Scientist: This site on inorganic diphosphatase from Bacilli mixes greasy strand side chains with loops exposing polar backbone. How can a minibinder cover the first while finding hydrogen bonds for the second?

The target is: MSRLINVTIDRPIGYKNEQGTVYPINYGHVKNIIAGDGEEQDAYVISNTVNGPIESFEGVLIAIVKRHDDNETKWIISAPGETYTTEELSDKVHFIEQYFDTSIYLVD

The starting binder is: QSSSLSSEENRRELIKLLAEQVDNNIEYWRRKSGDEEIIREAAEQLIYPIARVLFPDDEEKAERFEERAEELVESGRFDELLKALKRALQ

This is the structural model for those sequences.
């Protein structure tokens, strides 16, 4: 049985959304895990093993970003053995999460 | 705006979010398809981060929790898994 989580990338590094925000990290969803809104669970990929756009990633859950404004969550998936501080993760997701009232909860 | 919660508050919030998500996923997939393999896959992806949150400094306890939770998942005993998760939140 696998202990790894599979993220399918929807917005790879370099993706530009309708507001002109360019994604500096890969972002996607976890197949068959349903979030509170009935859609598949959104996830950021943050890892030293990833330096460019990818189509998928296998890793471990290291944190959850909770948006209080709309009560949404985003998972943060990394490679096994990687650790980050809340401040480091906040900086990495700041490009988009700066527009929301969020808390980051570390697994480790 | 990073979390400034105490370690205990951080752990409590994570367990709450993950336990609710396990419950929601079991109910969703039971209704949608009845496919226990999908339910099993979803639960298994959540067991291991939950165990790390519950027992961050005690690898033996985390492993025992994972083994028990996996037995429950493999046997389709999802209600017992949910009870174990809710008890851990207390």
């Amino acid at each position: 049985m696998s202990r790894l989580i599979n993220v399918t990338i929807d917005r790879p590094i370099g993706y530009k959304n309708e507001q002109g925000t360019v994604y500096p990290i890969n972002y996607g969803h976890v197949k068959n895990i349903i979030a509170g809104d009935g859609e598949e669970q959104d996830a950021y990929v943050i890892s030293n093993t990833v330096n460019g756009p990818i189509e998928s990633f296998e890793g471990v859950l290291i944190a959850i970003v909770k948006r209080h404004d709309d009560n949404e969550t985003k998972w943060i998936i990394s490679a096994p053995g990687e650790t980050y501080t809340t401040e480091e993760l906040s900086d990495k997701v700041h490009f988009i999460e700066q527009y929301f009232d969020t808390s980051i909860y570390l697994v480790d | 705006q990073s979390s400034s919660l105490s370690s205990e508050e951080n752990r409590r919030e994570l367990i709450k979010l993950l336990a609710e998500q396990v419950d929601n996923n079991i109910e969703y997939w039971r209704r949608k398809s009845g496919d226990e393999e999908i339910i099993r896959e979803a639960a298994e992806q959540l067991i291991y981060p939950i165990a790390r949150v519950l027992f961050p400094d005690d690898e033996e306890k985390a492993e025992r929790f994972e083994e028990r939770a996996e037995e429950l998942v493999e046997s389709g005993r999802f209600d017992e898994l949910l009870k174990a998760l809710k008890r851990a939140l207390q």

Colleague: The structures and effects discussed here come from modelling, so they are plausible but untested. Mutations are in the binder, and the residues they touch are the target's. Each step is compared with the parent sequence, the best design so far.

Scientist: Binder S3 has no steady contact, and L17, in helix 1, lies against K66 and Y105. Assume S3V and L17I are introduced. Is binding predicted to drop?

Colleague: No, it's predicted to stay level, so the parent stays. V3 grazes S103, and I17 keeps only Y105, apparently enough here.

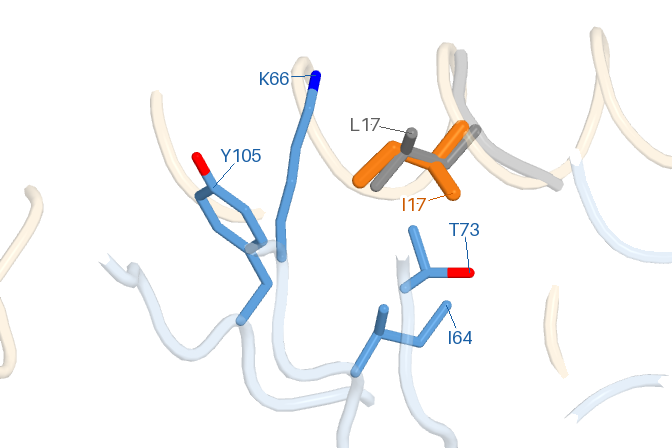
L17I near target I64, K66, T73 and Y105, with the old side chain gray, the new orange and target residues blue. Only one of the repeated predictions is pictured each time, with dashes for its possible hydrogen bonds; some don't hold up in repeat predictions, and the text doesn't count them.

Scientist: N10 touches Y105 and hydrogen-bonds to L106's backbone; L14 nestles among I64, Y105, L106 and V107. Would N10L with L14Y help or hurt?

Colleague: Hurt, the model says. L10 loses the hydrogen bond. Y14 gains bonds to I64, K66 and S103, but the binder shifts, pulling its E13 and L17 off Y105. Tyrosine may be too bulky there.

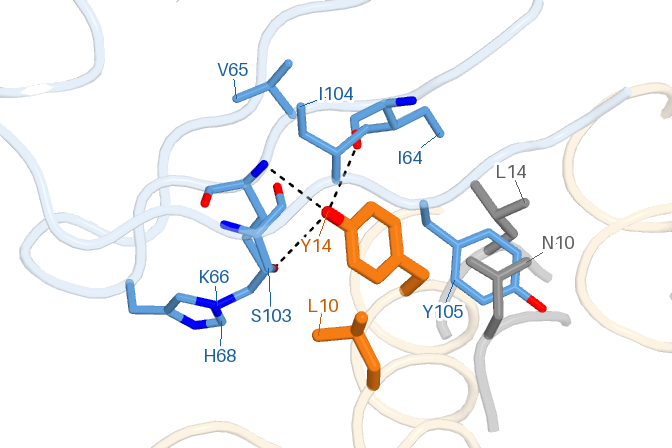
L14Y and N10L near target I64, K66, S103 and Y105.

Scientist: In helix 2, Q45 touches I33 and L46 touches W75. Would the binder bind better or worse after Q45N and L46F?

Colleague: Neither, it should be similar. N45 retains I33, and F46 reaches both I33 and W75, suggesting room for a ring but little reward.

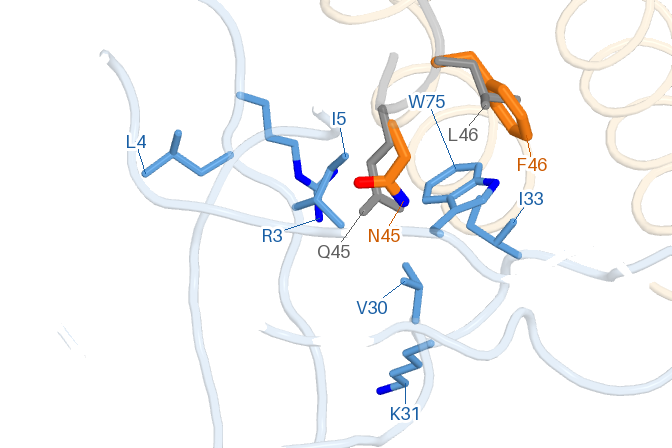
Q45N and L46F near target I33 and W75.

Scientist: N10 holds Y105 and L106, while L18 rests on I64. Is binding diminished in the N10E, L18V variant?

Colleague: No, predicted binding is undiminished. E10 keeps Y105 without the backbone bond, and the shorter V18 just brushes I64. Neither weakened contact seems essential.

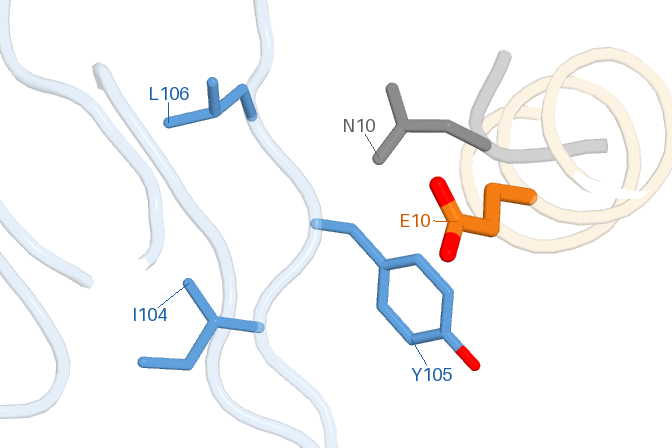
N10E beside target Y105 and L106.

Scientist: Loop residue L5 and helix residue E13 both lean on Y105. Do L5F and E13N do anything to binding at all?

Colleague: Not really, they're predicted to be neutral. Both keep Y105, and F5 adds S103, perhaps too peripheral to matter.

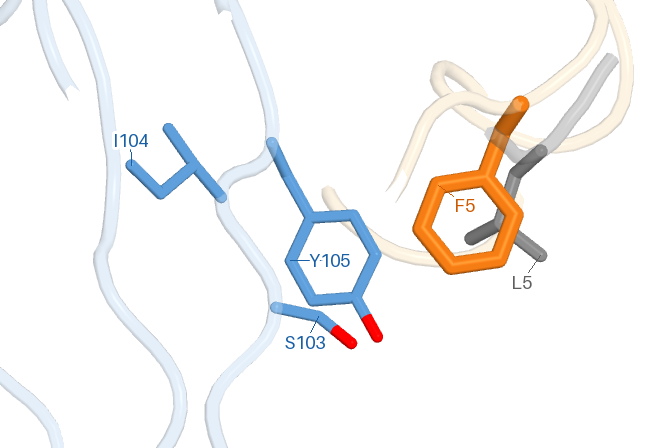
L5F beside target S103 and Y105.

Scientist: L18 meets I64, and Y28 covers I34. Does the L18K, Y28M variant lose affinity?

Colleague: Yes, predicted affinity is lost. M28 still covers I34, but K18 only skims L61, I64 and W75, and binder W29 lets go of N32. A charge probably suits that greasy patch poorly.

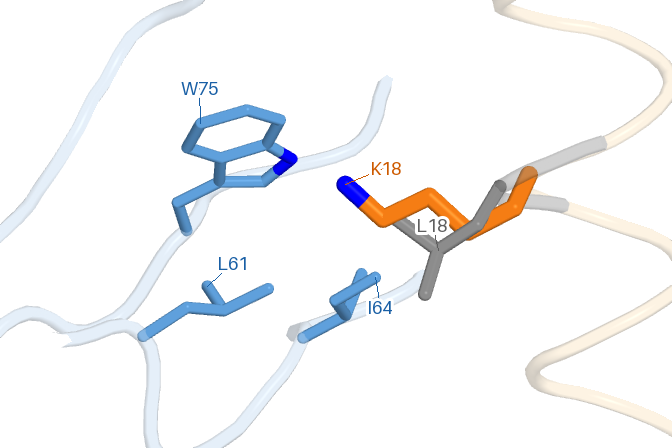
L18K near target L61, I64 and W75.

Scientist: N10 still holds Y105 and L106, and Y48 lies against R3. Assume N10A and Y48F are introduced. Is binding predicted to drop?

Colleague: No, it's predicted to hold. A10 touches Y105 and F48 keeps R3, so both the amide and the hydroxyl look dispensable.

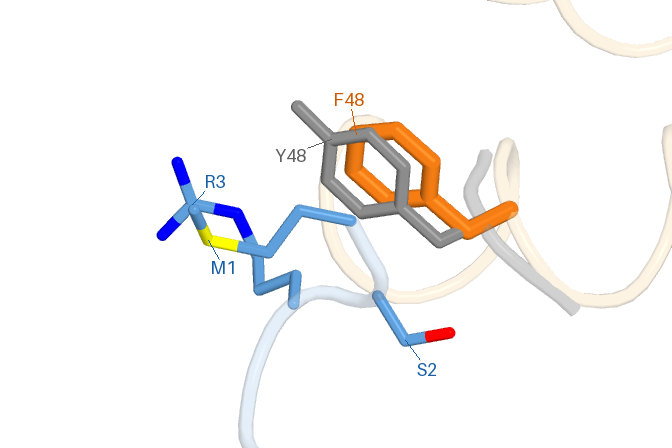
Y48F near target M1, S2 and R3.

Scientist: L14 sits in the cluster around I64 and Y105, and L46 rests on W75. Would L14E with L46A help or hurt?

Colleague: Hurt badly, by prediction. The model finds no reliable bound arrangement. Burying a carboxylate and shrinking a hydrophobic contact could each be costly, and this step can't separate them.

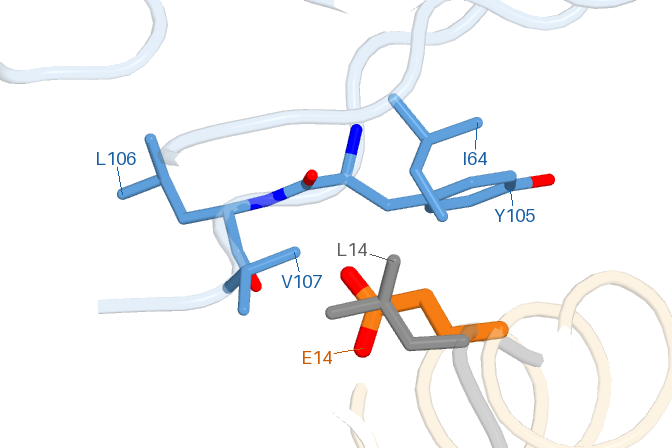
L14E with target I64, Y105, L106 and V107.

Scientist: E13 touches Y105, and L46 touches W75. Better or worse binding after E13Y and L46V?

Colleague: Neither, it should be similar, so the starting design remains the parent. Both keep their partners; a smaller hydrophobe seems adequate at 46.

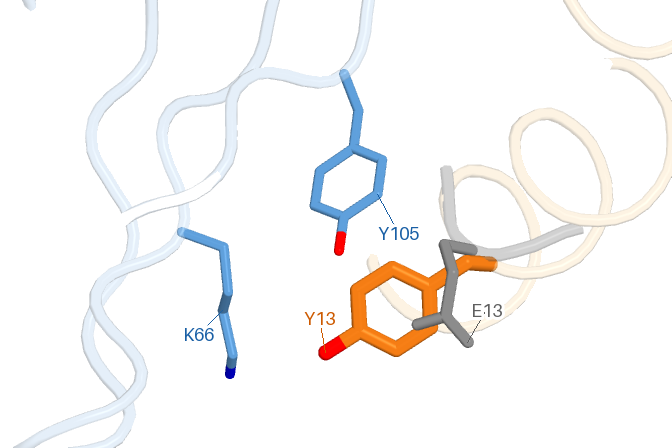
E13Y near target K66 and Y105.

Scientist: E13 lies on Y105, while N25 touches I33 and I34 and hydrogen-bonds to I34's backbone. Is binding diminished with E13M and N25T?

Colleague: No, the model has it enhanced, and this becomes the parent sequence. M13 stays on Y105, and T25 keeps the hydrogen bond but sheds the packing. Binder L17, Q21 and N24 gain I64, I33 and A35 respectively. Helix 1 may sit better, though neither mutation can be credited alone.

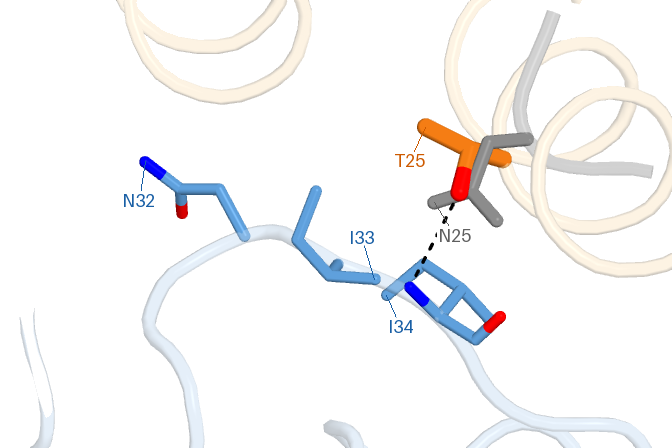
N25T beside target N32, I33 and I34.

Scientist: Q21 touches I33 and W75 and hydrogen-bonds to Q41, W75 and I34's backbone. R52 grazes V107. Do Q21N and R52A do anything to binding?

Colleague: Yes, they strengthen it in the prediction, and both carry forward. N21 keeps all those contacts, and A52 still grazes V107. Binder L18 now packs against I64 and W75, and N24 bonds to A35's backbone. The shorter amide may draw the helix closer, though R52A could contribute.

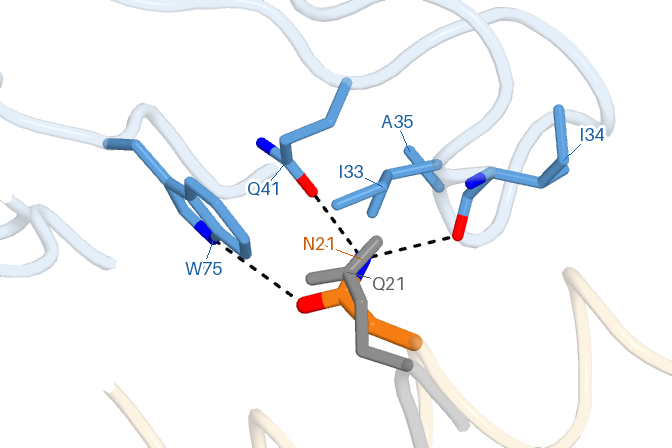
Q21N among target I33, I34, Q41 and W75.

Scientist: E44 and, from helix 3, E70 both form salt bridges with R3. Does the E44D, E70P variant lose affinity?

Colleague: Yes, computed affinity falls. D44 touches S2 instead, and P70 merely leans on R3. Losing both bridges is the likely cost, and proline may also strain the helix.

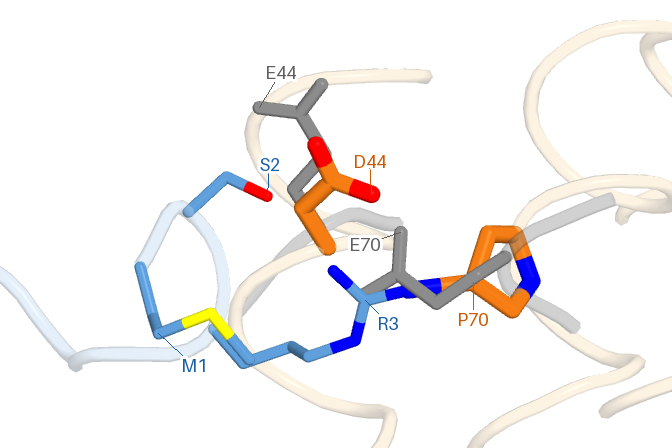
E44D and E70P near target S2 and R3.

Scientist: N10 contacts Y105 and L106, and A42 lightly touches N32 and I33. Assume N10Y and A42Y are introduced. Is binding predicted to drop?

Colleague: Yes, it's predicted to drop sharply. Y10 keeps the old contacts, while Y42 presses against K31, N32 and I33. Binder E41 loses K31 and N32, and N21 loses its bond to W75. Crowding at 42 is my suspicion, unproven by a paired change.

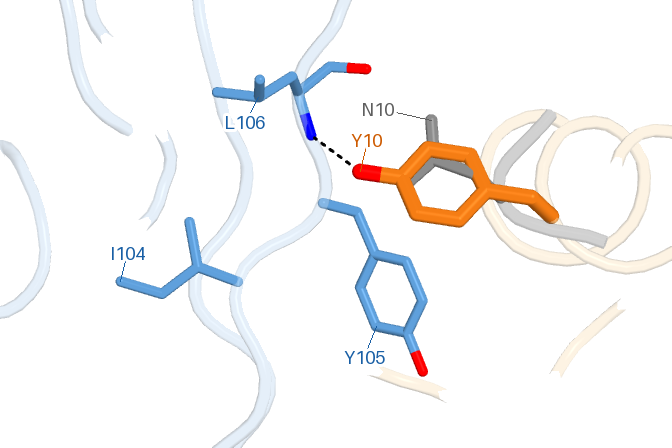
N10Y beside target Y105 and L106.

Scientist: N21 bonds to I34, Q41 and W75, and A52 brushes V107. Would N21E with A52N help or hurt?

Colleague: Hurt greatly, in the model. E21 still packs there but makes none of those hydrogen bonds, N52 has no steady partner, and binder N24 loses its bond to A35. Unlike an amide, a carboxylate cannot donate hydrogen bonds, which probably matters here.

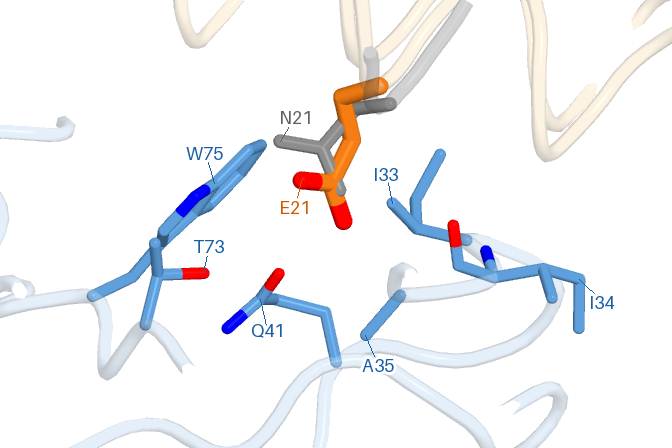
N21E among target I33, I34, Q41 and W75.

Scientist: T25 bonds to I34's backbone, and E37 grazes N32. Better or worse binding after T25N and E37G?

Colleague: Worse, the prediction says. N25 keeps the bond and adds packing on I34, G37 loses contact, and binder N21 loses its bond to W75. Threonine may fit better, or glycine may loosen helix 2.

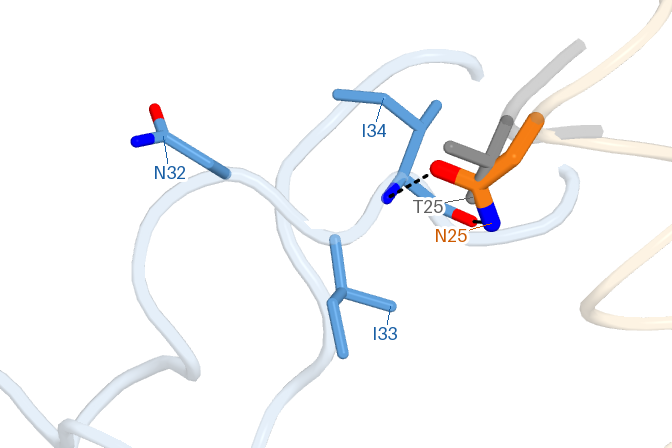
T25N beside target N32, I33 and I34.

Scientist: L18 packs against I64 and W75; N24 touches I34 and A35 and bonds to A35's backbone. Is binding diminished with L18N and N24L?

Colleague: Yes, predicted binding is greatly diminished. N18 hardly reaches the hydrophobic patch, L24 packs but cannot make the bond, and binder N21 comes off W75. Each side chain seems mismatched to its surroundings.

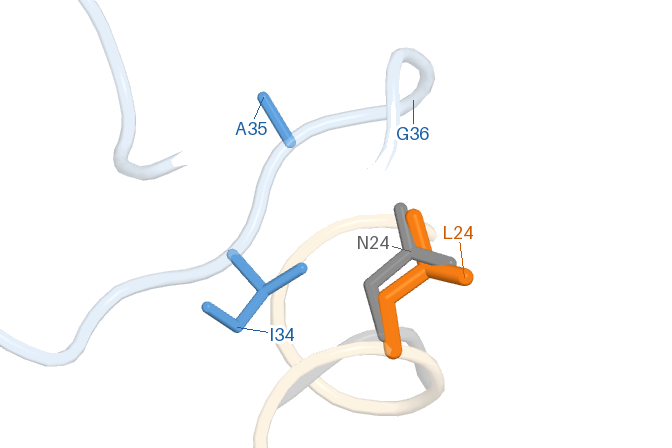
N24L near target I34, A35 and G36.

Scientist: Binder Q1 has no steady contact, and L17 now touches I64, K66 and Y105. Do Q1N and L17F do anything to binding?

Colleague: Yes, they're predicted to strengthen it, and both are kept. N1 stays free, while F17 retains all three partners and adds T73, though binder L18 loses I64. The ring's wider coverage is the likelier cause.

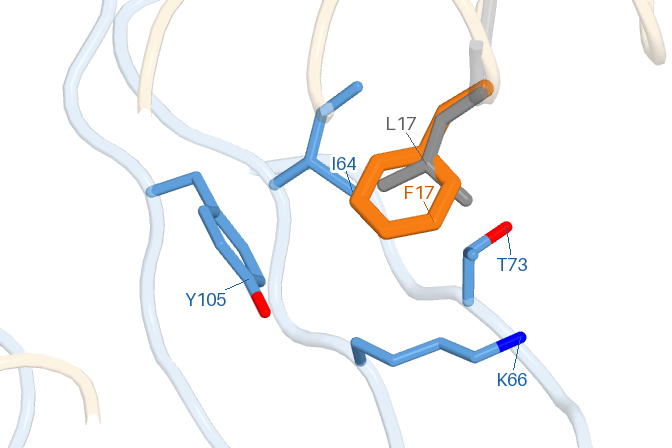
L17F among target I64, K66, T73 and Y105.

Scientist: Which design is best overall?

Colleague: That one, carrying Q1N, E13M, L17F, Q21N, N25T and R52A. It is predicted to bind far better than the start, with a confidently modelled interface.

Its sequence is: NSSSLSSEENRRMLIKFLAENVDNTIEYWRRKSGDEEIIREAAEQLIYPIAAVLFPDDEEKAERFEERAEELVESGRFDELLKALKRALQ

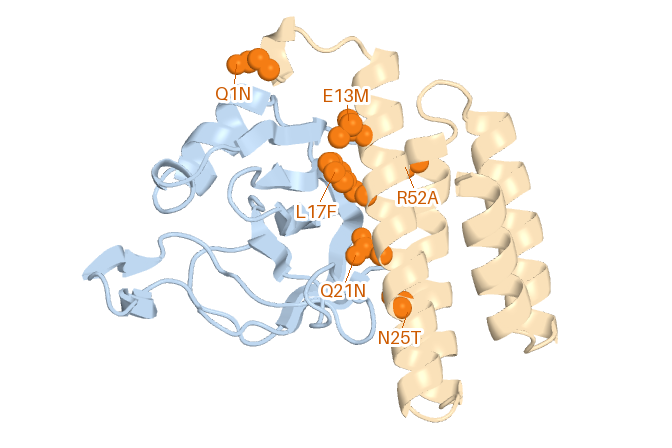
The final complex, with the target pale blue, the binder pale orange and side chains that differ from the start as orange spheres.

Scientist: So what does this target want from a binder?

Colleague: The predictions favor hydrophobic side chains over the target's I64, Y105 and W75: leucine at binder positions 14 and 18, phenylalanine at 17, and a hydrophobe of flexible size at 46. Along the target's I34 and A35 backbone, they favor small, neutral hydrogen bonders, the binder's N21, N24 and T25. Binder glutamates 44 and 70 suit the target's R3, while positions 5, 10 and 13 look permissive.

With the caveat that mutations came in pairs, they argue against charged or polar residues at 14 and 18, a carboxylate at 21, a hydrophobe at 24, bulk at 42, and glycine or proline within the helices.